The target is a bacterial plasmid maintenance system killer protein, the toxin of a toxin–antitoxin pair. The site comprises its N-terminal segment, the helix and loop that follow, and one face of a later helix.

Target sequence: MIVSFRHKGLAKLFASGSSPKVAPALHNRCLRILDALDAASAPGGMNFPGFDFHALNGFNPTRYTVHVNGPWCITFEFEGENAARVDLEQYH

Starting nanobody (VHH): QLQLVESGGGLVQAGGSMRLSCAASGSSNSNIWGWHRQAPGKQRELVAAIVGEDTFYDDSVKGRFTISRDNTKNTVYLQMNSLKVEDTAVYYCARIRSPLRGSGYWGQGTQVTVSS

Computed backbone of the complex, before any changes:
Amino acid sequence: MIVSFRHKGLAKLFASGSSPKVAPALHNRCLRILDALDAASAPGGMNFPGFDFHALNGFNPTRYTVHVNGPWCITFEFEGENAARVDLEQYH
Amino acid sequence: QLQLVESGGGLVQAGGSMRLSCAASGSSNSNIWGWHRQAPGKQRELVAAIVGEDTFYDDSVKGRFTISRDNTKNTVYLQMNSLKVEDTAVYYCARIRSPLRGSGYWGQGTQVTVSS
Repeated sequence: MIVSFRHKGLAKLFASGSSPKVAPALHNRCLRILDALDAASAPGGMNFPGFDFHALNGFNPTRYTVHVNGPWCITFEFEGENAARVDLEQYH
Repeated sequence: QLQLVESGGGLVQAGGSMRLSCAASGSSNSNIWGWHRQAPGKQRELVAAIVGEDTFYDDSVKGRFTISRDNTKNTVYLQMNSLKVEDTAVYYCARIRSPLRGSGYWGQGTQVTVSS
């Protein structure tokens, strides 16, 4: 389960289905990724075709990324079986 | 299977306070607690939600209402302060897996009536 968000707009999107702080074009893709993340019990559970799931270098604890669209990614950590500190970031 | 039982509704004077409770029995994969309300002649609207450590409020209730939970009692609360006549509605507790799935568990509702 997801237990925390760094991005408040992403948290509102997950809780309510809409968010003024997330571009409408990203909503459906973000919701699909978050639904999968909430159901995952380990980082590897996010390794779906088209997600481009991988670990990011230089983080302790390890952070993972999944591709949303264009420069946008959803990043997260795992605390046991729970996803934590979920963020929406631009990849440069 | 999950059952939700709401309590704490009733009649209150404007400016008053009231606390709603929603006790869940059974188990669920639903991560989202929500309080919704439906005023006469209006659509059901989300009032407050909690997911993990994060809480959300409709703009009309920010600063007046507080959602909280007690995981040891499997219960969610809605503290309502500075009540207004426009807060009059049936209040529903919900447990929802995600907005994409649309389905979830709903209580039967509790009436809150705010008189001037």

Every structure and binding effect described here was predicted by computation, not measured. Residues are numbered sequentially along each chain, without an antibody numbering scheme.

Initially, the binder's CDR1 and CDR2 lay along target Met1 to Phe5 and the helix carrying Phe14 and Ala15, while CDR3 reached across to target Leu31, Arg32 and Asp35. Each candidate was made from, and compared with, the current lead, at first the starting nanobody.

## Candidate 1

Ile32Ala in CDR1 with Phe56Tyr in CDR2 was predicted to be very harmful. Binder Ile32 had rested on target Phe14 and Ala15, and Phe56 on target Ala11, Lys12 and Ala15. The variant could not be placed reliably, and either lost hydrophobic surface or the added hydroxyl may have been responsible.

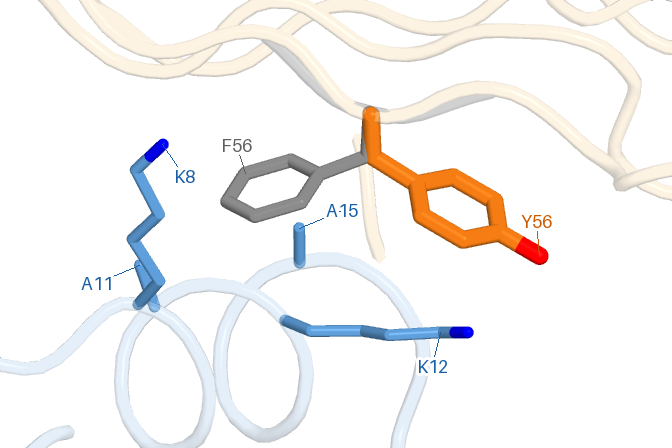
Phe56Tyr overlaid on the earlier pose, with the old side chain gray, the new one orange, and target Lys8, Ala11, Lys12 and Ala15 blue. Here and below, any dashes link polar atoms that lie close in one sampled model; the text counts only contacts that most of the models share.

## Candidate 2

The calculation disfavored Ser30Pro in CDR1 with Leu100Asp in CDR3, leaving the binding position uncertain. Ser30 had only grazed target Met1, whereas Leu100 had lain against target Leu31 and Arg32. Aspartate could have sacrificed that packing while bringing negative charge near target Asp35, though proline may also have constrained CDR1.

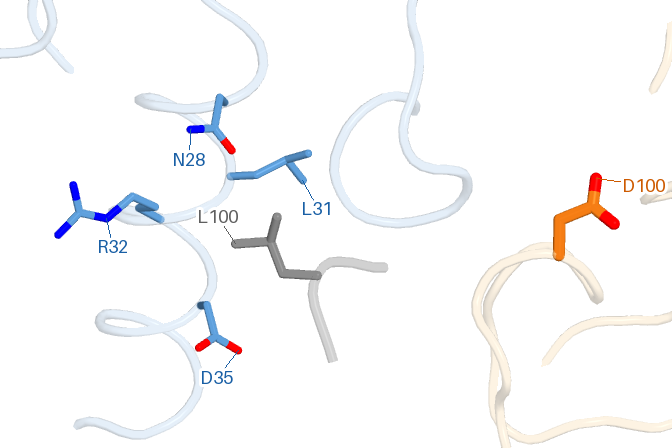
Leu100Asp overlaid on the earlier pose beside target Leu31, Arg32 and Asp35.

## Candidate 3

With Phe56Tyr and the CDR3 substitution Arg97Tyr, the nanobody was much less likely to bind, by the model. Arg97 had made marginal contact with target Phe14, Asp38 and Ala39, and its charge may have suited that acidic neighborhood. No dependable complex emerged, and the two effects could not be separated.

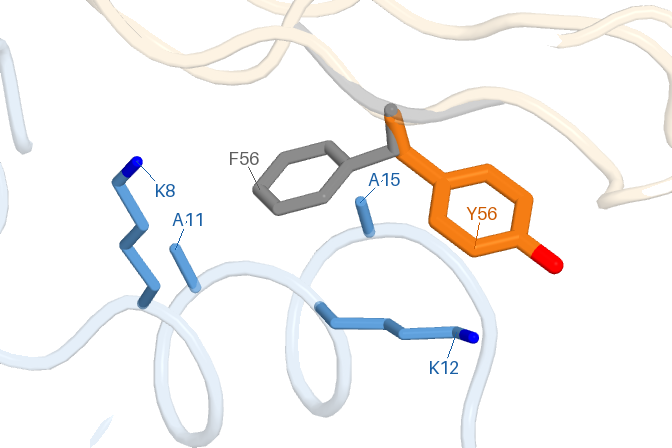
Phe56Tyr superimposed on the earlier pose near target Ala11, Lys12 and Ala15.

## Candidate 4

Gly52Phe alone, in CDR2, was predicted to destabilize the complex greatly. The glycine had brushed target Ile2 and Val3, beside the backbone hydrogen bond from binder Glu53 to Val3. The variant's placement was unresolved, but a ring probably could not fit where the chains ran so close.

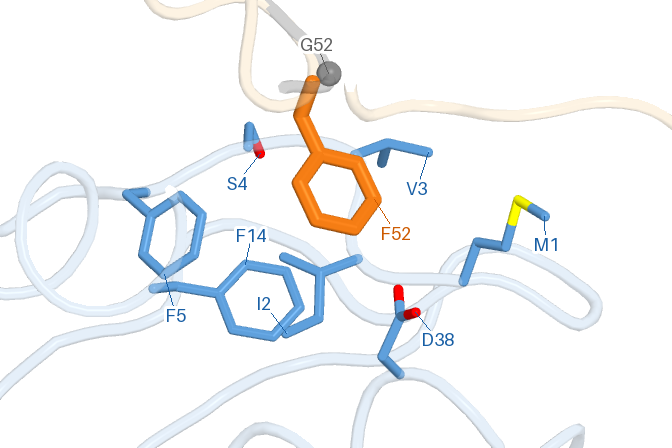
Gly52Phe overlaid on the earlier pose among target Ile2, Val3, Phe5 and Phe14.

## Candidate 5

Pairing Glu53Trp with Phe56Tyr in CDR2 was predicted to be harmful. Glu53 had bonded to target Val3 through its backbone, which tryptophan could in principle also do, but the new geometry was too uncertain to tell. Tyr56 had now appeared in three disfavored candidates, although never alone.

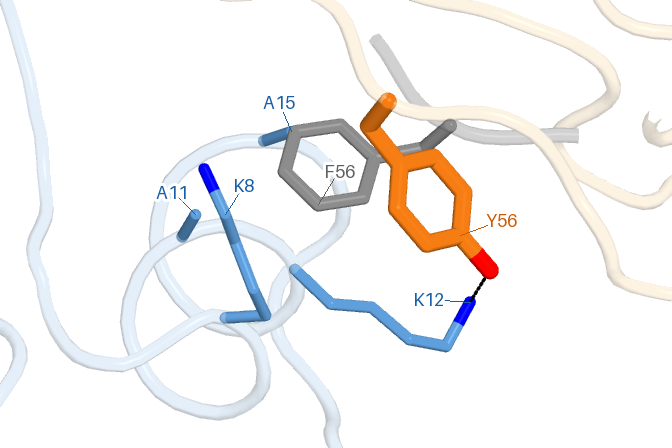
Phe56Tyr beside target Lys8, Ala11, Lys12 and Ala15.

## Candidate 6

Ser30Phe in CDR1 with Ile96Arg in CDR3 was favored by the calculation and became the current lead. Position 30 gave up its faint contact with target Met1, while Arg96 just reached target Ala15, where isoleucine had made no lasting contact. Binder Ser98 also gained packing against target Phe14. CDR3 may have settled more closely, but neither substitution could be credited alone.

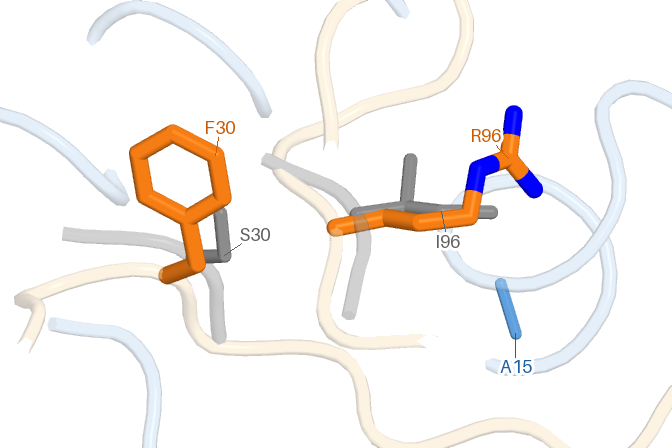
Ser30Phe and Ile96Arg with target Ala15.

## Candidate 7

Asn29Leu in CDR1 and Pro99Ile in CDR3 made binding less likely, by the model. Position 29 skimmed target Met1 either way. Pro99 had nestled against target Phe14, Gly17 and Leu31, whereas isoleucine met Ala15, Ser16 and Gly17, and binder Ser98 lost Phe14. The branched side chain may have pushed CDR3 off the hydrophobic patch.

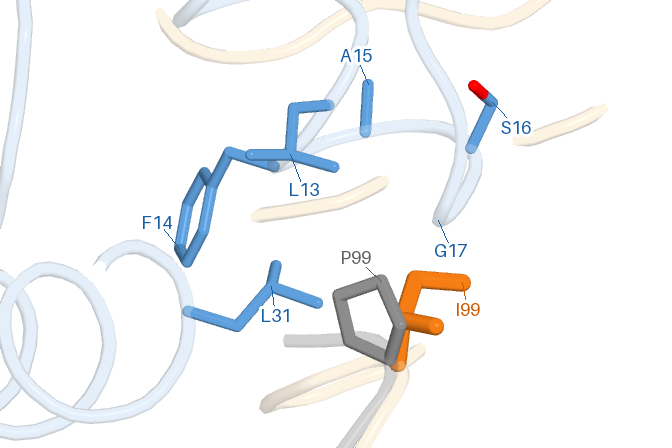
Pro99Ile near target Phe14, Ala15, Ser16, Gly17 and Leu31.

## Candidate 8

The CDR3 pair Arg96Gly and Pro99Ile was strongly disfavored by the calculation. It removed both the arginine near target Ala15 and the proline against target Phe14 and Leu31. The loop may have become too flexible, though no trustworthy structure was available to check.

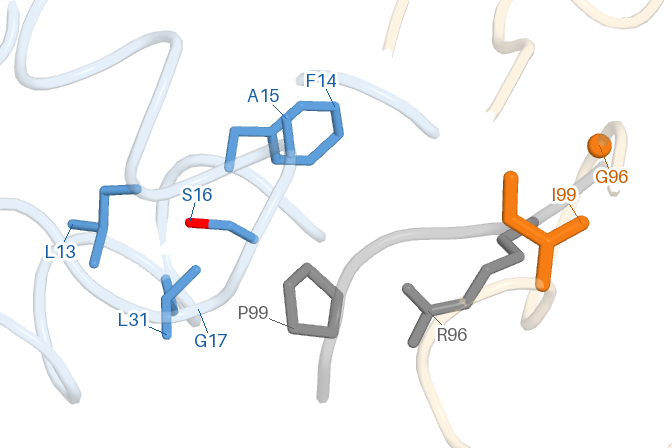
Pro99Ile and Arg96Gly overlaid on the earlier pose near target Phe14, Ala15 and Leu31.

## Candidate 9

Asn31Ser in CDR1 with Arg96Gly was predicted to be harmless but offered no gain, and was not carried forward. Asn31 had hydrogen-bonded to target Asp38 and the Ile2 backbone. Serine bonded to Asp38 through both side chain and backbone and leaned on Ile2, while Gly96 lost target Ala15.

The binder shifted, losing its bonds to the target Val3 and Phe5 backbones and the contact of Ser98 with target Phe14. In apparent compensation, binder Arg97 gained packing on Phe14 and a salt bridge to target Asp35, and binder Asp54 met target Lys8.

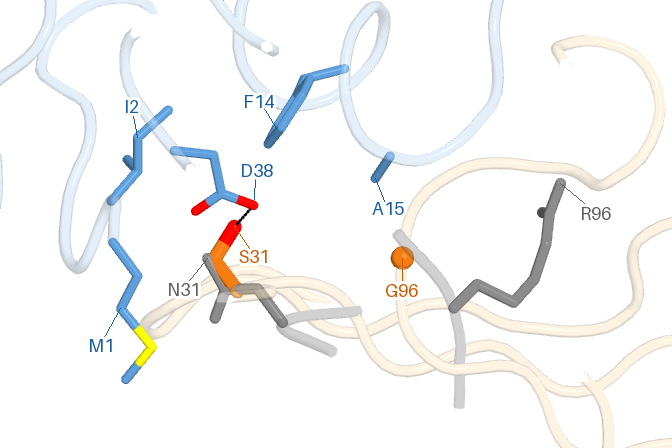
Asn31Ser and Arg96Gly with target Ile2, Phe14, Ala15 and Asp38.

## Candidate 10

On its own, Pro99Asn was predicted to destabilize the complex severely. Asparagine kept none of the proline's contacts with target Phe14, Gly17 and Leu31, suggesting that a polar amide suited this greasy spot poorly. The nanobody moved: its Asp54 met target Lys8 but lost the bond to Phe5, and its Ser98 and Arg101 lost packing against target Asp35.

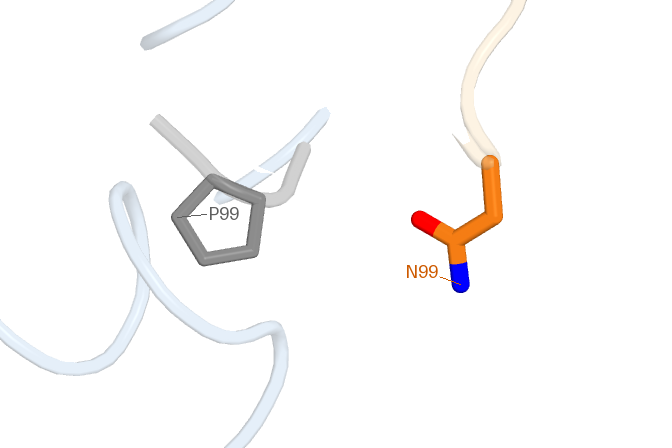
Pro99Asn with the old binder overlaid on the new pose and no target residue close enough to draw.

## Candidate 11

By the model, binding became far less likely with Ser98Trp and Leu100Ala in CDR3. Ser98 had touched target Phe14 and hydrogen-bonded to Asp35, and Leu100 had covered target Leu31 and Arg32. No clear binding mode was found; crowding by tryptophan and a gap left by alanine were both plausible.

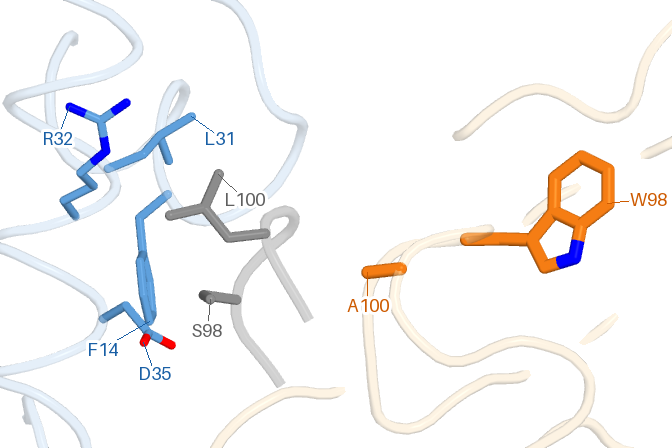
Ser98Trp and Leu100Ala overlaid on the earlier pose with target Phe14, Leu31, Arg32 and Asp35.

## Candidate 12

The calculation heavily disfavored Asn31Gln in CDR1 with Leu100Asn in CDR3, and could not position the variant reliably. Glutamine's extra methylene might have misaligned the hydrogen bonds to target Ile2 and Asp38, while asparagine offered target Leu31 less nonpolar surface than leucine had.

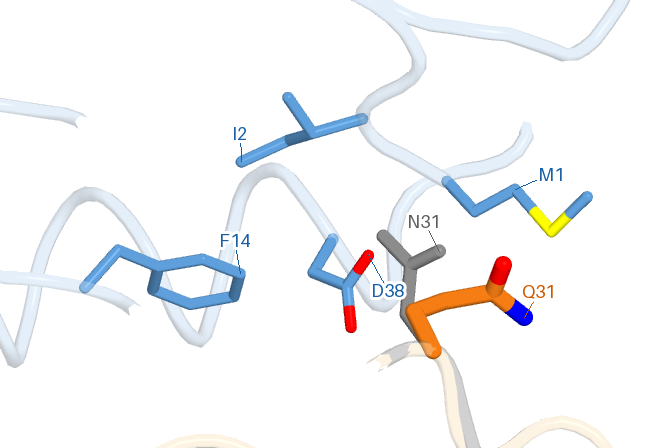
Asn31Gln beside target Met1, Ile2, Phe14 and Asp38.

## Candidate 13

Pro99Ala with Gly102Ser, both in CDR3, was predicted to be helpful, and the pair entered the current lead. Ala99 lay against target Ser16 and Leu31 and formed a backbone-to-backbone hydrogen bond with Phe14. Unlike proline, alanine has a backbone NH to donate, a possible reason for the gain. Binder Leu46 also picked up target Ala15, and Leu100 target Asp35. Position 102 stayed clear of the target, but an indirect contribution could not be excluded.

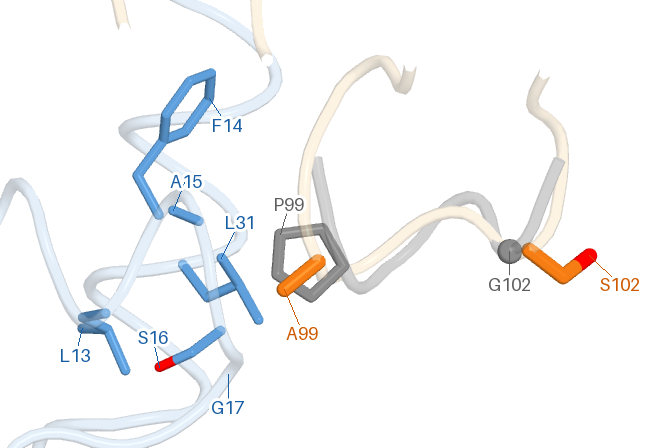
Pro99Ala and Gly102Ser with target Phe14, Ser16 and Leu31.

## Candidate 14

Arg96Lys in CDR3 was predicted to destabilize the complex. Lysine lost the arginine's light contact with target Ala15, and binder Leu46, Ala99 and Leu100 lost packing on target Ala15, Leu31 and Asp35, respectively. Charge alone seemed insufficient, but since glycine had been tolerated in candidate 9, the position's role probably depended on its surroundings.

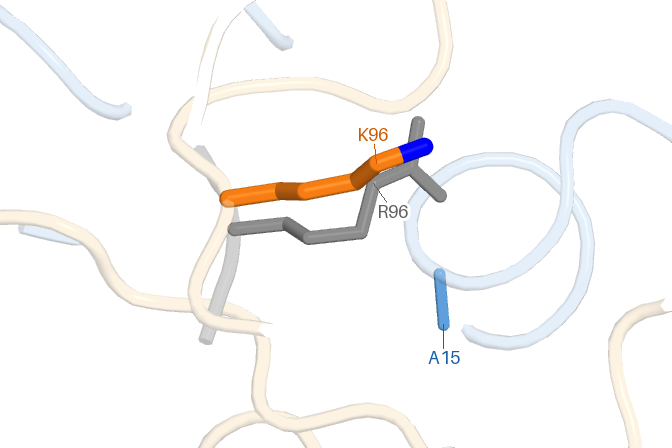
Arg96Lys near target Ala15.

## Candidate 15

Combining Asn31Phe in CDR1 with Val51Leu in CDR2 was predicted to be highly harmful. Phenylalanine could not supply the side-chain hydrogen bonds to target Ile2 and Asp38, and leucine added bulk where valine had met target Phe14. Either might explain why no convincing arrangement emerged.

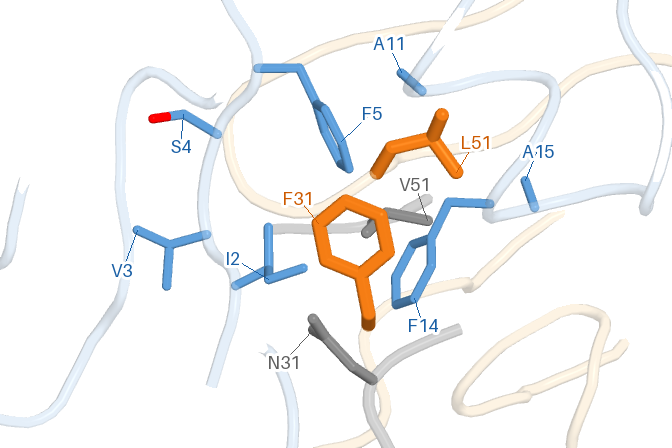
Asn31Phe and Val51Leu with target Ile2, Phe5, Phe14 and Ala15.

## Candidate 16

The single CDR1 substitution Ile32Leu left the nanobody much less likely to bind, by the model. Isoleucine had fitted against target Phe14 and Ala15, whereas its isomer gave no well-defined complex. Shape, perhaps branching at the beta carbon, apparently mattered beyond hydrophobicity.

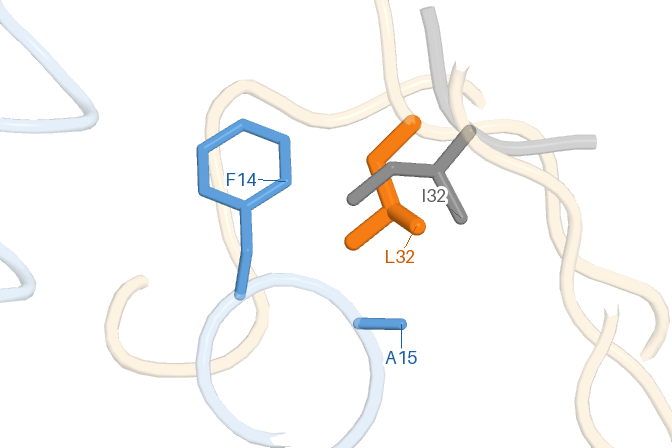
Ile32Leu beside target Phe14 and Ala15.

## Candidate 17

Ile32Val in CDR1 with Glu53Met in CDR2 was disfavored by the calculation. Valine, also beta-branched, retained target Phe14 and Ala15, and methionine kept the backbone bond to target Val3. Farther away, binder Leu46 lost target Ala15 and Ala99 lost target Leu31. Contacts at the substituted positions did not explain the decline.

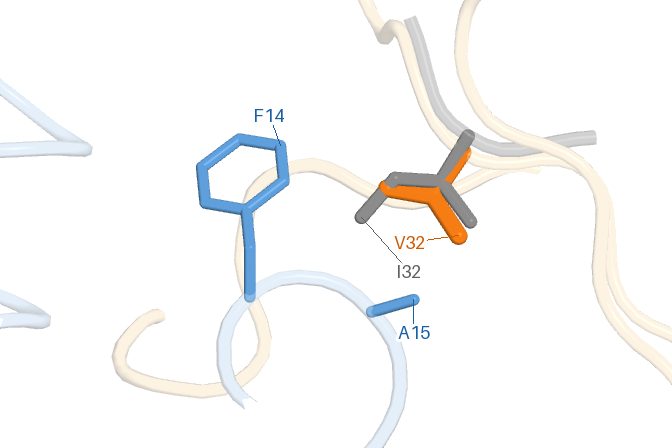
Ile32Val beside target Phe14 and Ala15.

## Candidate 18

Phe56Val alone, in CDR2, was predicted to stabilize the complex greatly, and this candidate became the current lead. The phenylalanine had by then only skirted target Ala11 and Lys12, while valine sat against both. Target Lys12 also gained a hydrogen bond to the backbone of binder Tyr57 and a salt bridge with framework Asp59. The smaller side chain probably let this stretch approach the helix.

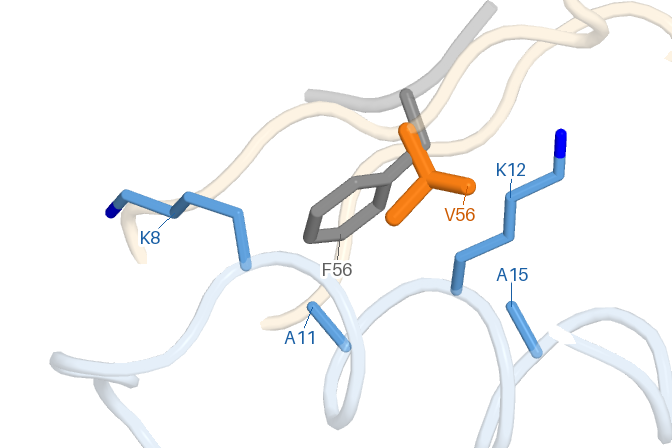
Phe56Val with target Lys8, Ala11, Lys12 and Ala15.

## The resulting design

Candidate 18 was the best overall, carrying Ser30Phe, Phe56Val, Ile96Arg, Pro99Ala and Gly102Ser. By the model, it was far more likely to bind than the starting nanobody, and its interface was predicted with confidence.

Final sequence: QLQLVESGGGLVQAGGSMRLSCAASGSSNFNIWGWHRQAPGKQRELVAAIVGEDTVYDDSVKGRFTISRDNTKNTVYLQMNSLKVEDTAVYYCARRRSALRSSGYWGQGTQVTVSS

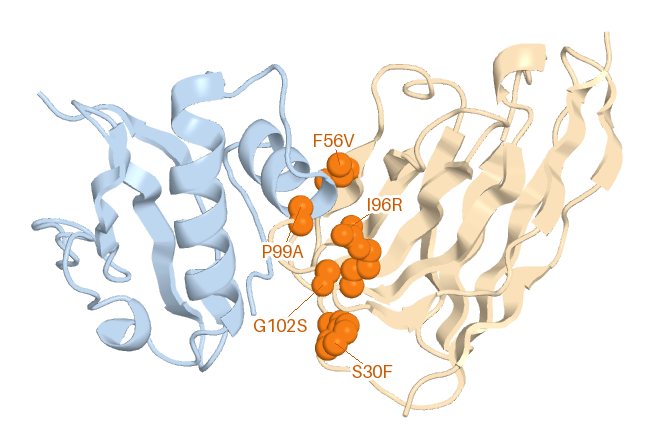
The whole final complex, with the target pale blue, the binder pale orange and side chains that differ from the start as orange spheres.

## What the target wants

The predictions favored compact nonpolar side chains around target Ala11, Phe14 and Ala15: binder Ile32, Val51 and Val56, plus Ala99 with its backbone bond to Phe14. Leu100 extended this packing to target Leu31 and Arg32.

Polar contacts bordered that core in the favored design. Binder Asn31 bonded to target Ile2 and Asp38, with serine tolerated in one pairing. Glu53 and Asp54 held the target backbone at Val3 and Phe5, and Ser98 and Arg101 engaged target Asp35. The binder's acidic Asp54 and Asp59 paired with target Lys8 and Lys12. Arg96, finally bonded to the backbone of target Ala15, was preferred to lysine.

The clearest things to avoid, according to single-substitution predictions, were bulk at binder position 52, leucine at 32, asparagine at 99 and a phenyl ring at 56. Tyrosine at 56, isoleucine at 99, larger residues at 31 or 98, and small or polar residues at 100 were also disfavored, but were only tested alongside other substitutions.